Client: A histidine on a strand marks the site I'm interested in, on a DUF3592 domain-containing protein from Thermomonas. The binder is a nanobody.

Target: MLSWIRKWLYALAMLGGLIIAAWWAMQQTSSYTRLEALIQRHPVVADEVGQVSSIRLPFFGYGVDVTDGRMDPNFRVRVVGSKGEGVVRADFVDGAIADAILITPGGHAIPLVIPR

Starting nanobody: QVQLVESGGGVVQPGRSLRLSCAASGSTFSINEMGWYRQAPGKQRELVASIYKDGSDTNYADSVKGRFTISRDNSKNTMYLQMNSLKPEDTAVYYCYAFKYPSGGPGGFGGHLYWGQGTQVTVSS

Here is the predicted structure of the unmutated complex.
């Protein structure tokens, strides 16, 4: 009884640790850093959200698409600014932002990237 | 799958008007938001206007407020941009976009963004 409970506690602790480590590691990627830079400097973000005070990645606000051995991250981040809170969704392809959308505090979806 | 087709672009003199159309076809049943982006050579890309599904909530760039009007006919799945008092600086390729909200509303999983191919607007004497 007691050793079985300890095994489950260790398993839960290891799983929780892996989730936190993955969440932290995704925020260290060059893709995430480029997304933060886009959010900080984009005129539409400044107009709709105001002065950005924080950008937060939820624990499950990211994913990775695997195509032909290439790993393409995607993110959904919360952006807090002087005019309210918005959400930015971004998809990466081959190291570049392929698609990015701002969901404004007013609930509107505005693209941040035009297709080439 | 949704396809967007822009029309109404062309060459006009300054001070004249044009009306752009963006017709949506295919699986169009839940297009919740549409709008226009433009890009001129040597200039930054600019959101021009956006409109919500029910037509009640619109947004305009400061550079076009009072001159451009966005509207939407949901019975035809078509969005319009009425461009009045055109200036040479309005010269650009105009792209329409459409966004389907996911079932949980804006910001949920599975929303889809669609783009048209662009239509050229040239304002020149």
């Amino acid at each position: 009884m007691l050793s079985w409970i300890r095994k489950w506690l260790y398993a839960l602790a290891m799983l929780g640790g892996l989730i936190i480590a993955a969440w932290w590691a995704m925020q260290q990627t060059s893709s995430y850093t480029r997304l933060e830079a886009l959010i900080q400097r984009h005129p539409v973000v400044a107009d709709e959200v105001g002065q950005v005070s924080s950008i937060r990645l939820p624990f499950f606000g990211y994913g990775v698409d695997v195509t032909d051995g290439r790993m393409d991250p995607n993110f959904r981040v919360r952006v807090v600014g002087s005019k309210g809170e918005g959400v930015v969704r971004a998809d990466f392809v081959d190291g570049a932002i392929a698609d990015a959308i701002l969901i404004t505090p007013g609930g509107h979806a505005i693209p941040l990237v035009i297709p080439r | 799958q949704v396809q967007l087709v822009e029309s109404g672009g062309g060459v006009v003199q300054p001070g004249r008007s044009l009306r752009l159309s963006c017709a949506a076809s295919g699986s169009t049943f839940s297009i919740n938001e549409m709008g226009w982006y433009r890009q001129a050579p040597g200039k930054q890309r600019e959101l021009v206007a956006s409109i919500y599904k029910d037509g009640s909530d619109t947004n305009y760039a400061d550079s076009v407020k009072g001159r451009f009007t966005i509207s939407r006919d949901n019975s035809k799945n078509t969005m319009y941009l009425q461009m009045n008092s055109l200036k040479p600086e309005d010269t650009a390729v105009y792209y329409c976009y459409a966004f389907k909200y996911p079932s949980g509303g804006p910001g949920g999983f599975g929303g889809h963004l669609y783009w048209g191919q662009g239509t050229q607007v040239t304002v020149s004497s």

Consultant: The structures and outcomes we discuss are computed predictions, plausible but untested by measurement. Numbering runs sequentially along each chain, without an antibody scheme. Each variant edits the baseline, meaning the best nanobody so far.

Client: The starting design has no reliable pose, so its contacts are unknown. Would you expect K53I+F99Y, in CDR2 and CDR3, to destabilise the complex?

Consultant: No, the complex is likely stabilised, and this becomes the baseline. Tyr99 rests against the target's Ile101 and Ala109, while Ile53 makes no lasting contact. An aromatic ring suits that nonpolar patch, though either edit could be responsible.

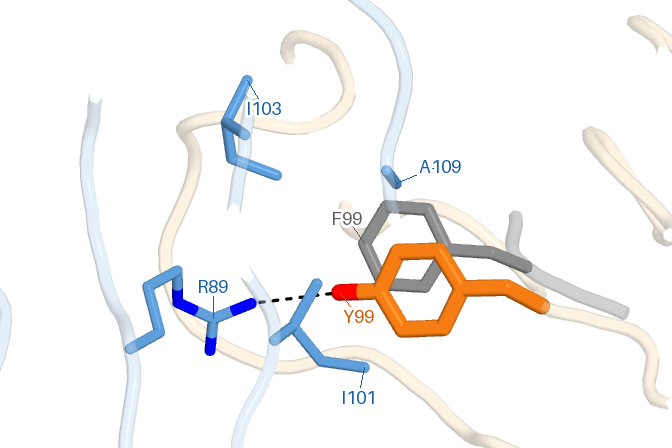
F99Y, with the old side chain gray, the new one orange, and target Arg89, Ile101, Ile103 and Ala109 blue. Throughout, dashed lines are the polar contacts of just the one model drawn; the discussion ignores those that don't recur across predictions.

Client: In CDR3, Pro106 touches the target's Ile103, and Phe109 its Asn74. Would you keep the P106W+F109Y variant or drop it?

Consultant: Drop it; predicted binding suffers, and no dependable pose emerges. Trading a rigid proline for bulky tryptophan may distort the loop, but the two edits aren't separated here.

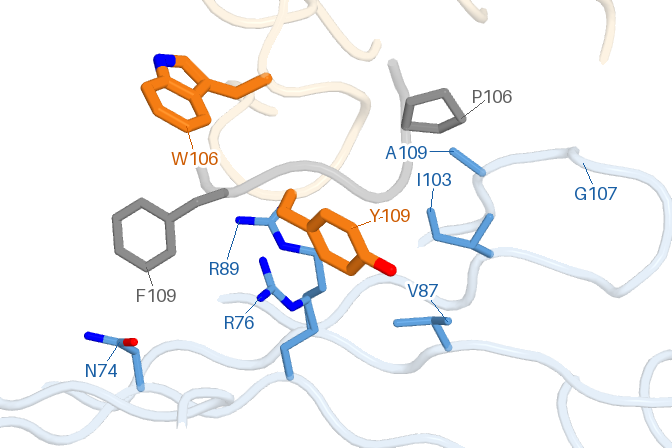
P106W+F109Y overlaid on the earlier pose, with target Asn74, Arg89 and Ile103.

Client: Asn59 in CDR2 hydrogen-bonds to the target's Glu48 and touches that histidine, His108. Leu113 in CDR3 lies against target Ile101 and Pro111. Does binding survive N59D+L113R intact?

Consultant: No, it is predicted to weaken sharply, with no clear placement. Aspartate probably repels Glu48, while arginine brings charge to a nonpolar surface.

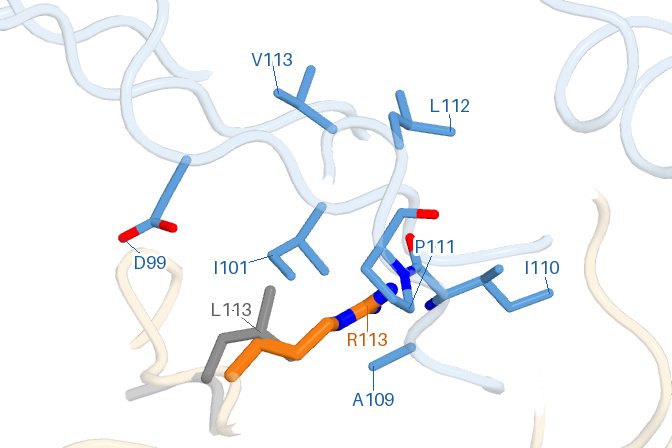
L113R overlaid on the earlier pose, with target Asp99, Ile101 and Pro111.

Client: In CDR3, Phe109 meets target Asn74, and Gly110 has no regular partner. I'm curious whether F109L+G110N holds the target more firmly than the baseline does.

Consultant: No, about as firmly in the prediction, so the baseline stands. Leu109 reaches target Arg76, Val87 and Ile103. Its backbone and that of Gly111 bond to target Arg89, which Asn110 only grazes. Binder Pro106 leaves Ile103, perhaps offsetting those gains.

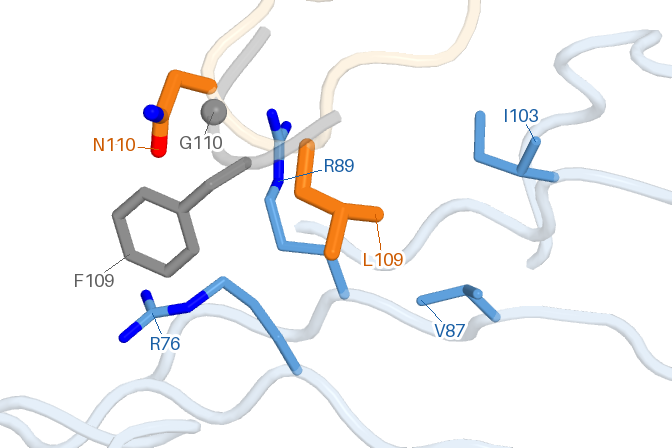
F109L+G110N with target Arg76, Val87, Arg89 and Ile103, the old binder overlaid on the new pose.

Client: Asp57 in CDR2 touches and hydrogen-bonds to target His108, and Phe109 still meets target Asn74. Would you expect D57S+F109Y to destabilise the complex?

Consultant: No, it is likely stabilised, and both edits carry forward. Ser57 keeps the histidine bond and Tyr109 adds one to Asn74. Binder Arg45 bonds to the backbone of target Pro115, although Leu113 leaves target Ile101. The added hydrogen bonds may explain the gain.

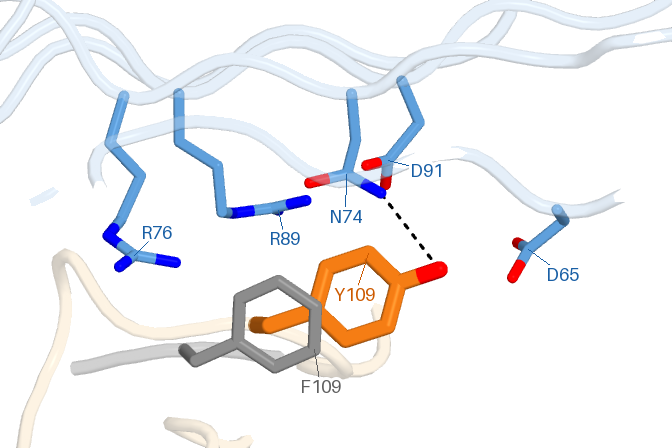
F109Y with target Asn74, Arg76 and Arg89.

Client: Ser57 now bonds to target His108, while Pro106 sits against target Ile103. Would you keep S57L+P106Y or drop it?

Consultant: Drop it; modelled binding suffers. Leu57 touches His108 without the bond, and Tyr106 finds no steady partner. Despite gains elsewhere in CDR3, binder Tyr52 and Tyr109 lose their bonds to target Gly107 and Asn74. The lost polar contacts plausibly matter more.

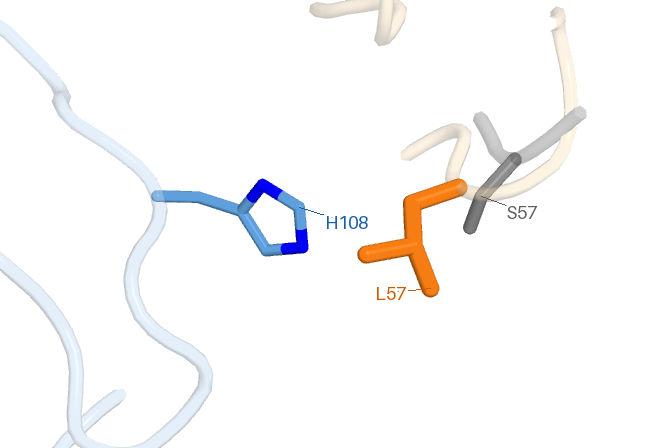
S57L with target His108, the old binder overlaid on the new pose.

Client: Ser57 bonds to target His108, and Tyr99 bonds to target Arg89 while covering Ile101 and Ala109. The binder's Gly107, in CDR3, skims target Arg76, Arg89 and Ile103. Does binding survive S57V+Y99H+G107N intact?

Consultant: No, it is expected to weaken greatly, and the pose becomes uncertain. Removing two hydrogen-bonding hydroxyls could explain that, as could losing a flexible glycine.

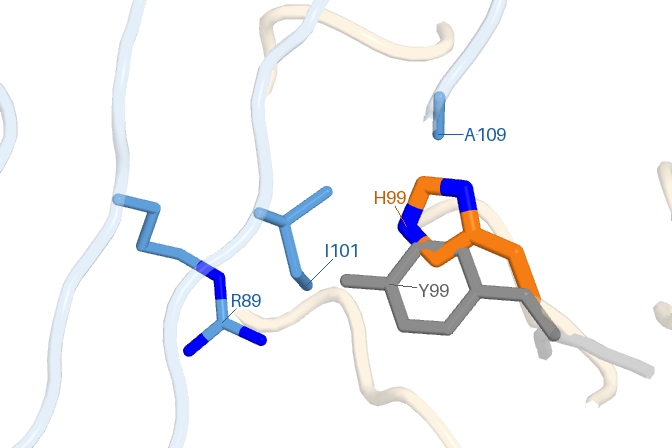
Y99H with target Arg89, Ile101 and Ala109.

Client: Glu33 in CDR1 touches target His108 and Ala109, bonding to the histidine and the alanine's backbone. Pro106 touches target Ile103. I'd appreciate your insight on whether E33Q+P106I binds more firmly than the baseline.

Consultant: No, far less firmly by prediction, with no trustworthy pose. The loop may depend on proline's shape, although the glutamine could also contribute.

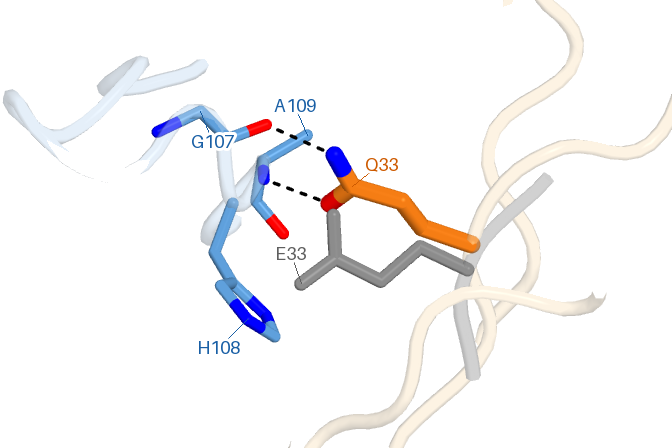
E33Q with target Gly107, His108 and Ala109.

Client: Ser50 in CDR2 also bonds to target His108, and Leu113 touches target Pro111. Would you expect S50G+L113R to destabilise the complex?

Consultant: Yes, it is likely destabilised severely, and no clear pose remains. Glycine removes a histidine partner. Arg113 now appears in two poor variants, which casts suspicion on it without isolating it.

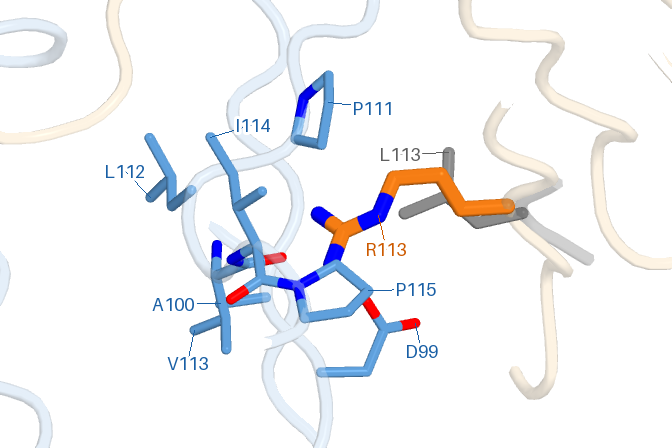
L113R overlaid on the earlier pose, with target Asp99, Pro111 and Ile114.

Client: Ser30 in CDR1 has no lasting contact, and the backbone of Gly108 in CDR3 bonds to target Arg89. Would you keep S30N+G108P or drop it?

Consultant: Keep it; predicted binding improves, making this the baseline. Asn30 stays free, but the pose shifts: Pro108 meets target Ile103, and Tyr109 settles on target Val87 and Ile103. Binder Tyr95 gains target Ile114, while Arg45 and Tyr52 lose their bonds to the target's backbone. Proline may stiffen the loop against the nonpolar strands.

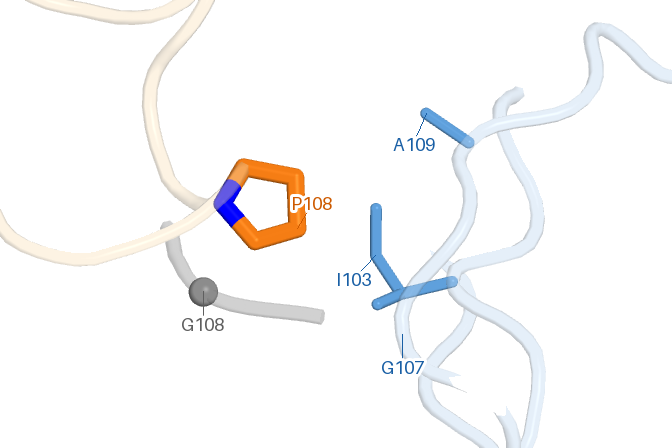
G108P with target Ile103, Gly107 and Ala109, the old binder overlaid on the new pose.

Client: Tyr99 engages target Arg89, Ile101 and Ala109, and Tyr109 covers target Val87 and Ile103. Does binding survive Y99R+Y109D intact?

Consultant: No, modelled binding falls steeply, leaving no reliable pose. Both rings give way to charged groups, which are probably costly to bury on this hydrophobic surface.

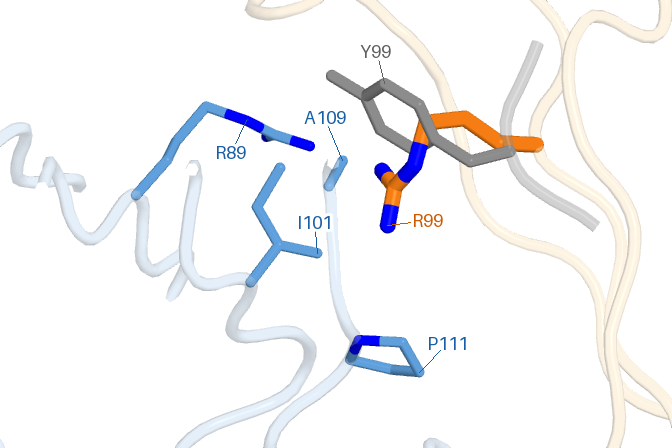
Y99R with target Arg89, Ile101, Ala109 and Pro111.

Client: Asn59 bonds to target Glu48, Gly110 brushes target Arg89, and Leu113 touches target Ile101 and Pro111. I'm curious whether N59D+G110Y+L113Y grips more firmly than the baseline.

Consultant: No, the expected grip is much weaker and the placement unresolved. Aspartate again would face an acidic partner, and the tyrosines may crowd CDR3.

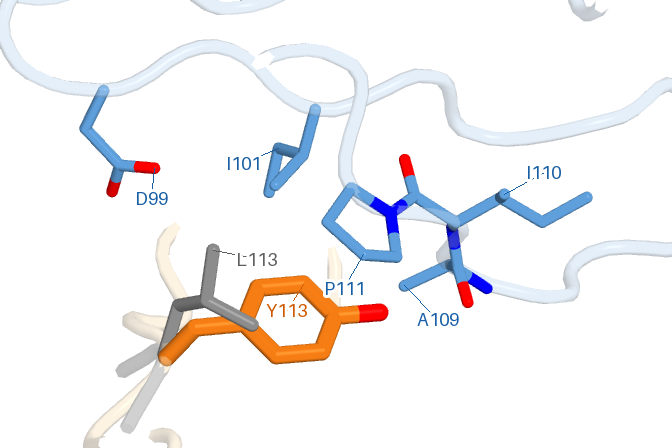
L113Y with target Asp99, Ile101 and Pro111.

Client: Glu33 bonds to target His108 and Ala109, Tyr52 in CDR2 leans on that histidine, and Leu113 spans target Ile101 and Pro111. Would you expect E33N+Y52L+L113A to destabilise the complex?

Consultant: No, it is likely stabilised, and all three edits join the baseline. Asn33 keeps the Ala109 backbone bond and touches His108 without bonding to it. Leu52 retains His108, and Ala113 retains Pro111. Binder Ser50 regains its histidine bond and Asn32 bonds to the backbone of target Gly107, though Tyr37 and Tyr95 in the binder lose some packing. Smaller side chains may let the loops seat better.

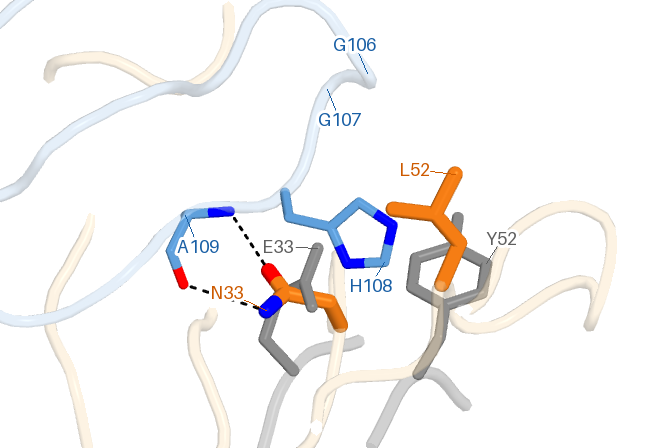
E33N+Y52L with target Gly107, His108 and Ala109.

Client: In CDR2, Ile51 grazes target His108 and Ser57 bonds to it. Would you keep I51N+S57H or drop it?

Consultant: Drop it; predicted binding suffers badly, with no convincing pose. A histidine may be too large to reproduce serine's bond, though the asparagine's share is unknown.

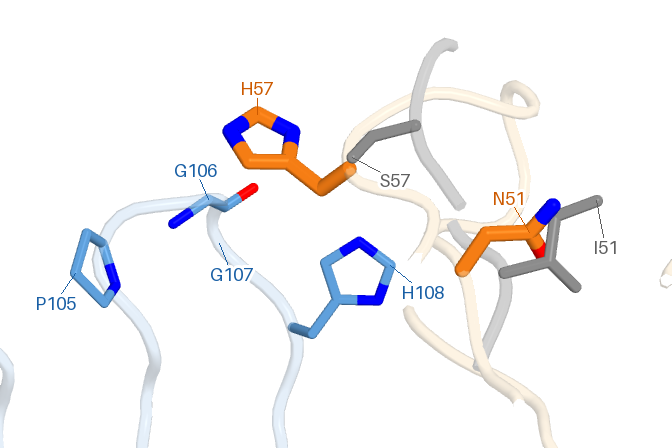
I51N+S57H overlaid on the earlier pose, with target Gly106, Gly107 and His108.

Client: Ile51 and Gly110 only brush the target, at His108 and Arg89 respectively. Does binding survive I51R+G110N intact?

Consultant: Yes, it is predicted to stay about the same, so the baseline is unchanged. Both new residues remain marginal, which may explain the tolerance. Elsewhere, gains around target Val113 and Pro115 accompany losses at Ile114 and Ala109.

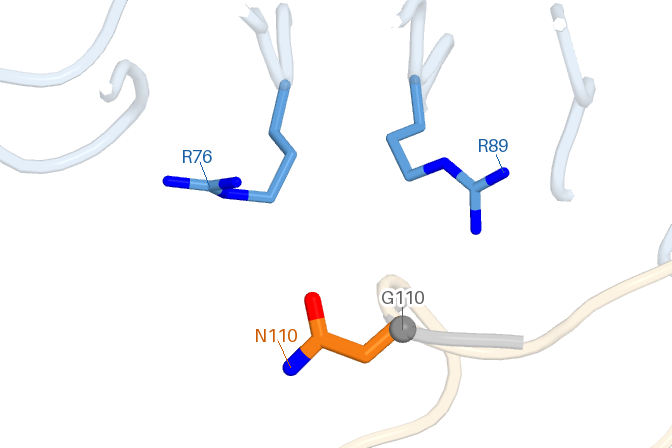
G110N with target Arg76 and Arg89.

Client: Ser57 bonds to target His108, and Tyr99 engages target Arg89, Ile101 and Ala109. Tyr109 covers target Arg76, Val87 and Ile103, its backbone bonding to Arg89. I wonder whether S57I+Y99N+Y109M holds more firmly than the baseline.

Consultant: No, far less firmly as computed, and without a settled pose. Losing two broad aromatic surfaces along with the serine's bond probably removes too much support.

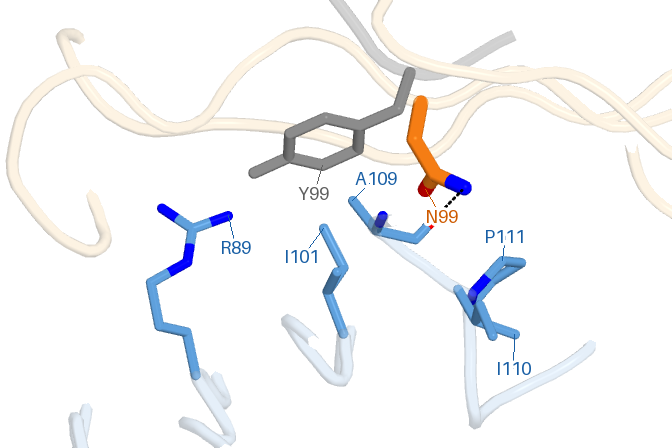
Y99N with target Arg89, Ile101 and Ala109.

Client: Asn33 bonds to the backbone of target Ala109, Ser57 to target His108, and Asn59 to target Glu48. Both asparagines also touch the histidine. Would you expect N33Y+S57N+N59M to destabilise the complex?

Consultant: Yes, it is likely destabilised. All three new residues touch His108, and Asn57 bonds to it and to the backbone of target Gly106. However, the Ala109 and Glu48 bonds disappear, as do bonds from binder Asn32 and Tyr37. The new contacts apparently cannot compensate.

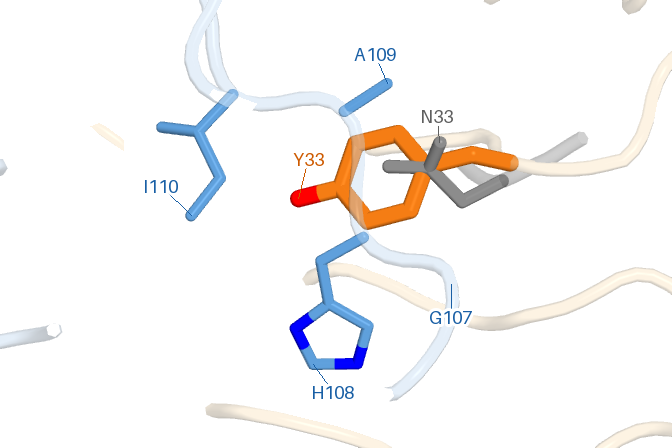
N33Y with target Gly107, His108, Ala109 and Ile110.

Client: Asn32 in CDR1 bonds to the backbone of target Gly107, while Tyr101 and Gly105 in CDR3 lack steady partners. Would you keep N32K+Y101L+G105S or drop it?

Consultant: Keep it; predicted binding improves. Lys32 merely grazes Gly107, and Leu101 and Ser105 make no lasting contact. Binder His112 gains a bond to target Asp99, while Ser50 loses some packing against target His108. The edited residues' own contacts don't explain the gain, so it may be indirect.

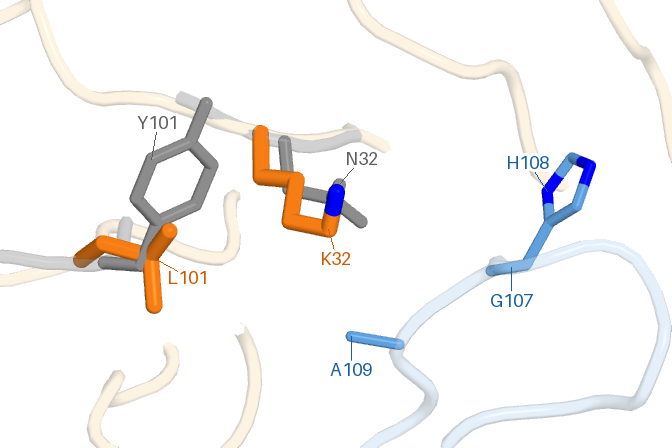
N32K+Y101L with target Gly107, His108 and Ala109.

Client: Which design comes out best overall?

Consultant: That variant, which has a confidently modelled interface and is predicted to bind far better than the start. It carries S30N+N32K+E33N+Y52L+K53I+D57S+F99Y+Y101L+G105S+G108P+F109Y+L113A.

Final nanobody: QVQLVESGGGVVQPGRSLRLSCAASGSTFNIKNMGWYRQAPGKQRELVASILIDGSSTNYADSVKGRFTISRDNSKNTMYLQMNSLKPEDTAVYYCYAYKLPSGSPGPYGGHAYWGQGTQVTVSS

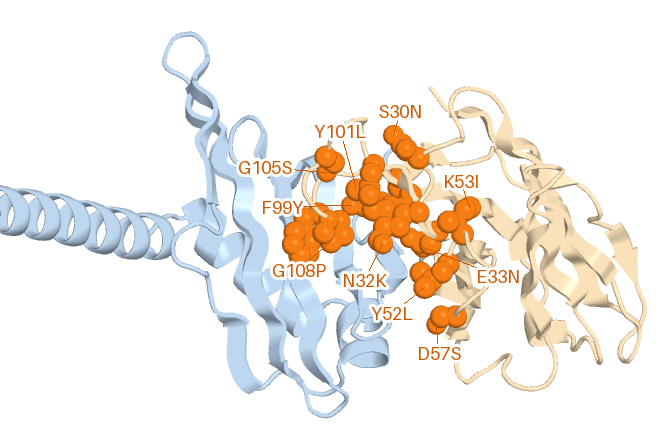
The whole final complex, with the target pale blue, the binder pale orange, and side chains that differ from the start as orange spheres.

Client: So what does this target want from a binder?

Consultant: The predictions favor surrounding the target's His108 with compact, mostly polar side chains. Binder Ser50 and Ser57 hydrogen-bond to it, and Leu52 lies against it. Alongside, Asn59 bonds to target Glu48, and Asn33 and Tyr97 to the backbone of target Ala109.

They also favor aromatic cover for the nonpolar strands: Tyr99 over target Ile101 and Ala109, and Tyr109 over target Arg76, Val87 and Ile103, although leucine at binder position 109 appears tolerable. The preferred CDR3 has prolines at 106 and 108, backbone bonds to target Arg89, His112 bonded to target Asp99, and a small Ala113 against target Pro111. Framework residues Tyr37, Arg45, Leu47 and Trp115 extend the interface over target Val44, Ile110, Pro111, Ile114 and Pro115.

On the binder, the predictions argue against aspartate at 59, arginine or tyrosine at 113, replacing Pro106, hydrophobic or bulky residues at 57, and charges in place of the tyrosines at 99 and 109. Every variant combines edits, so each of these preferences remains an inference.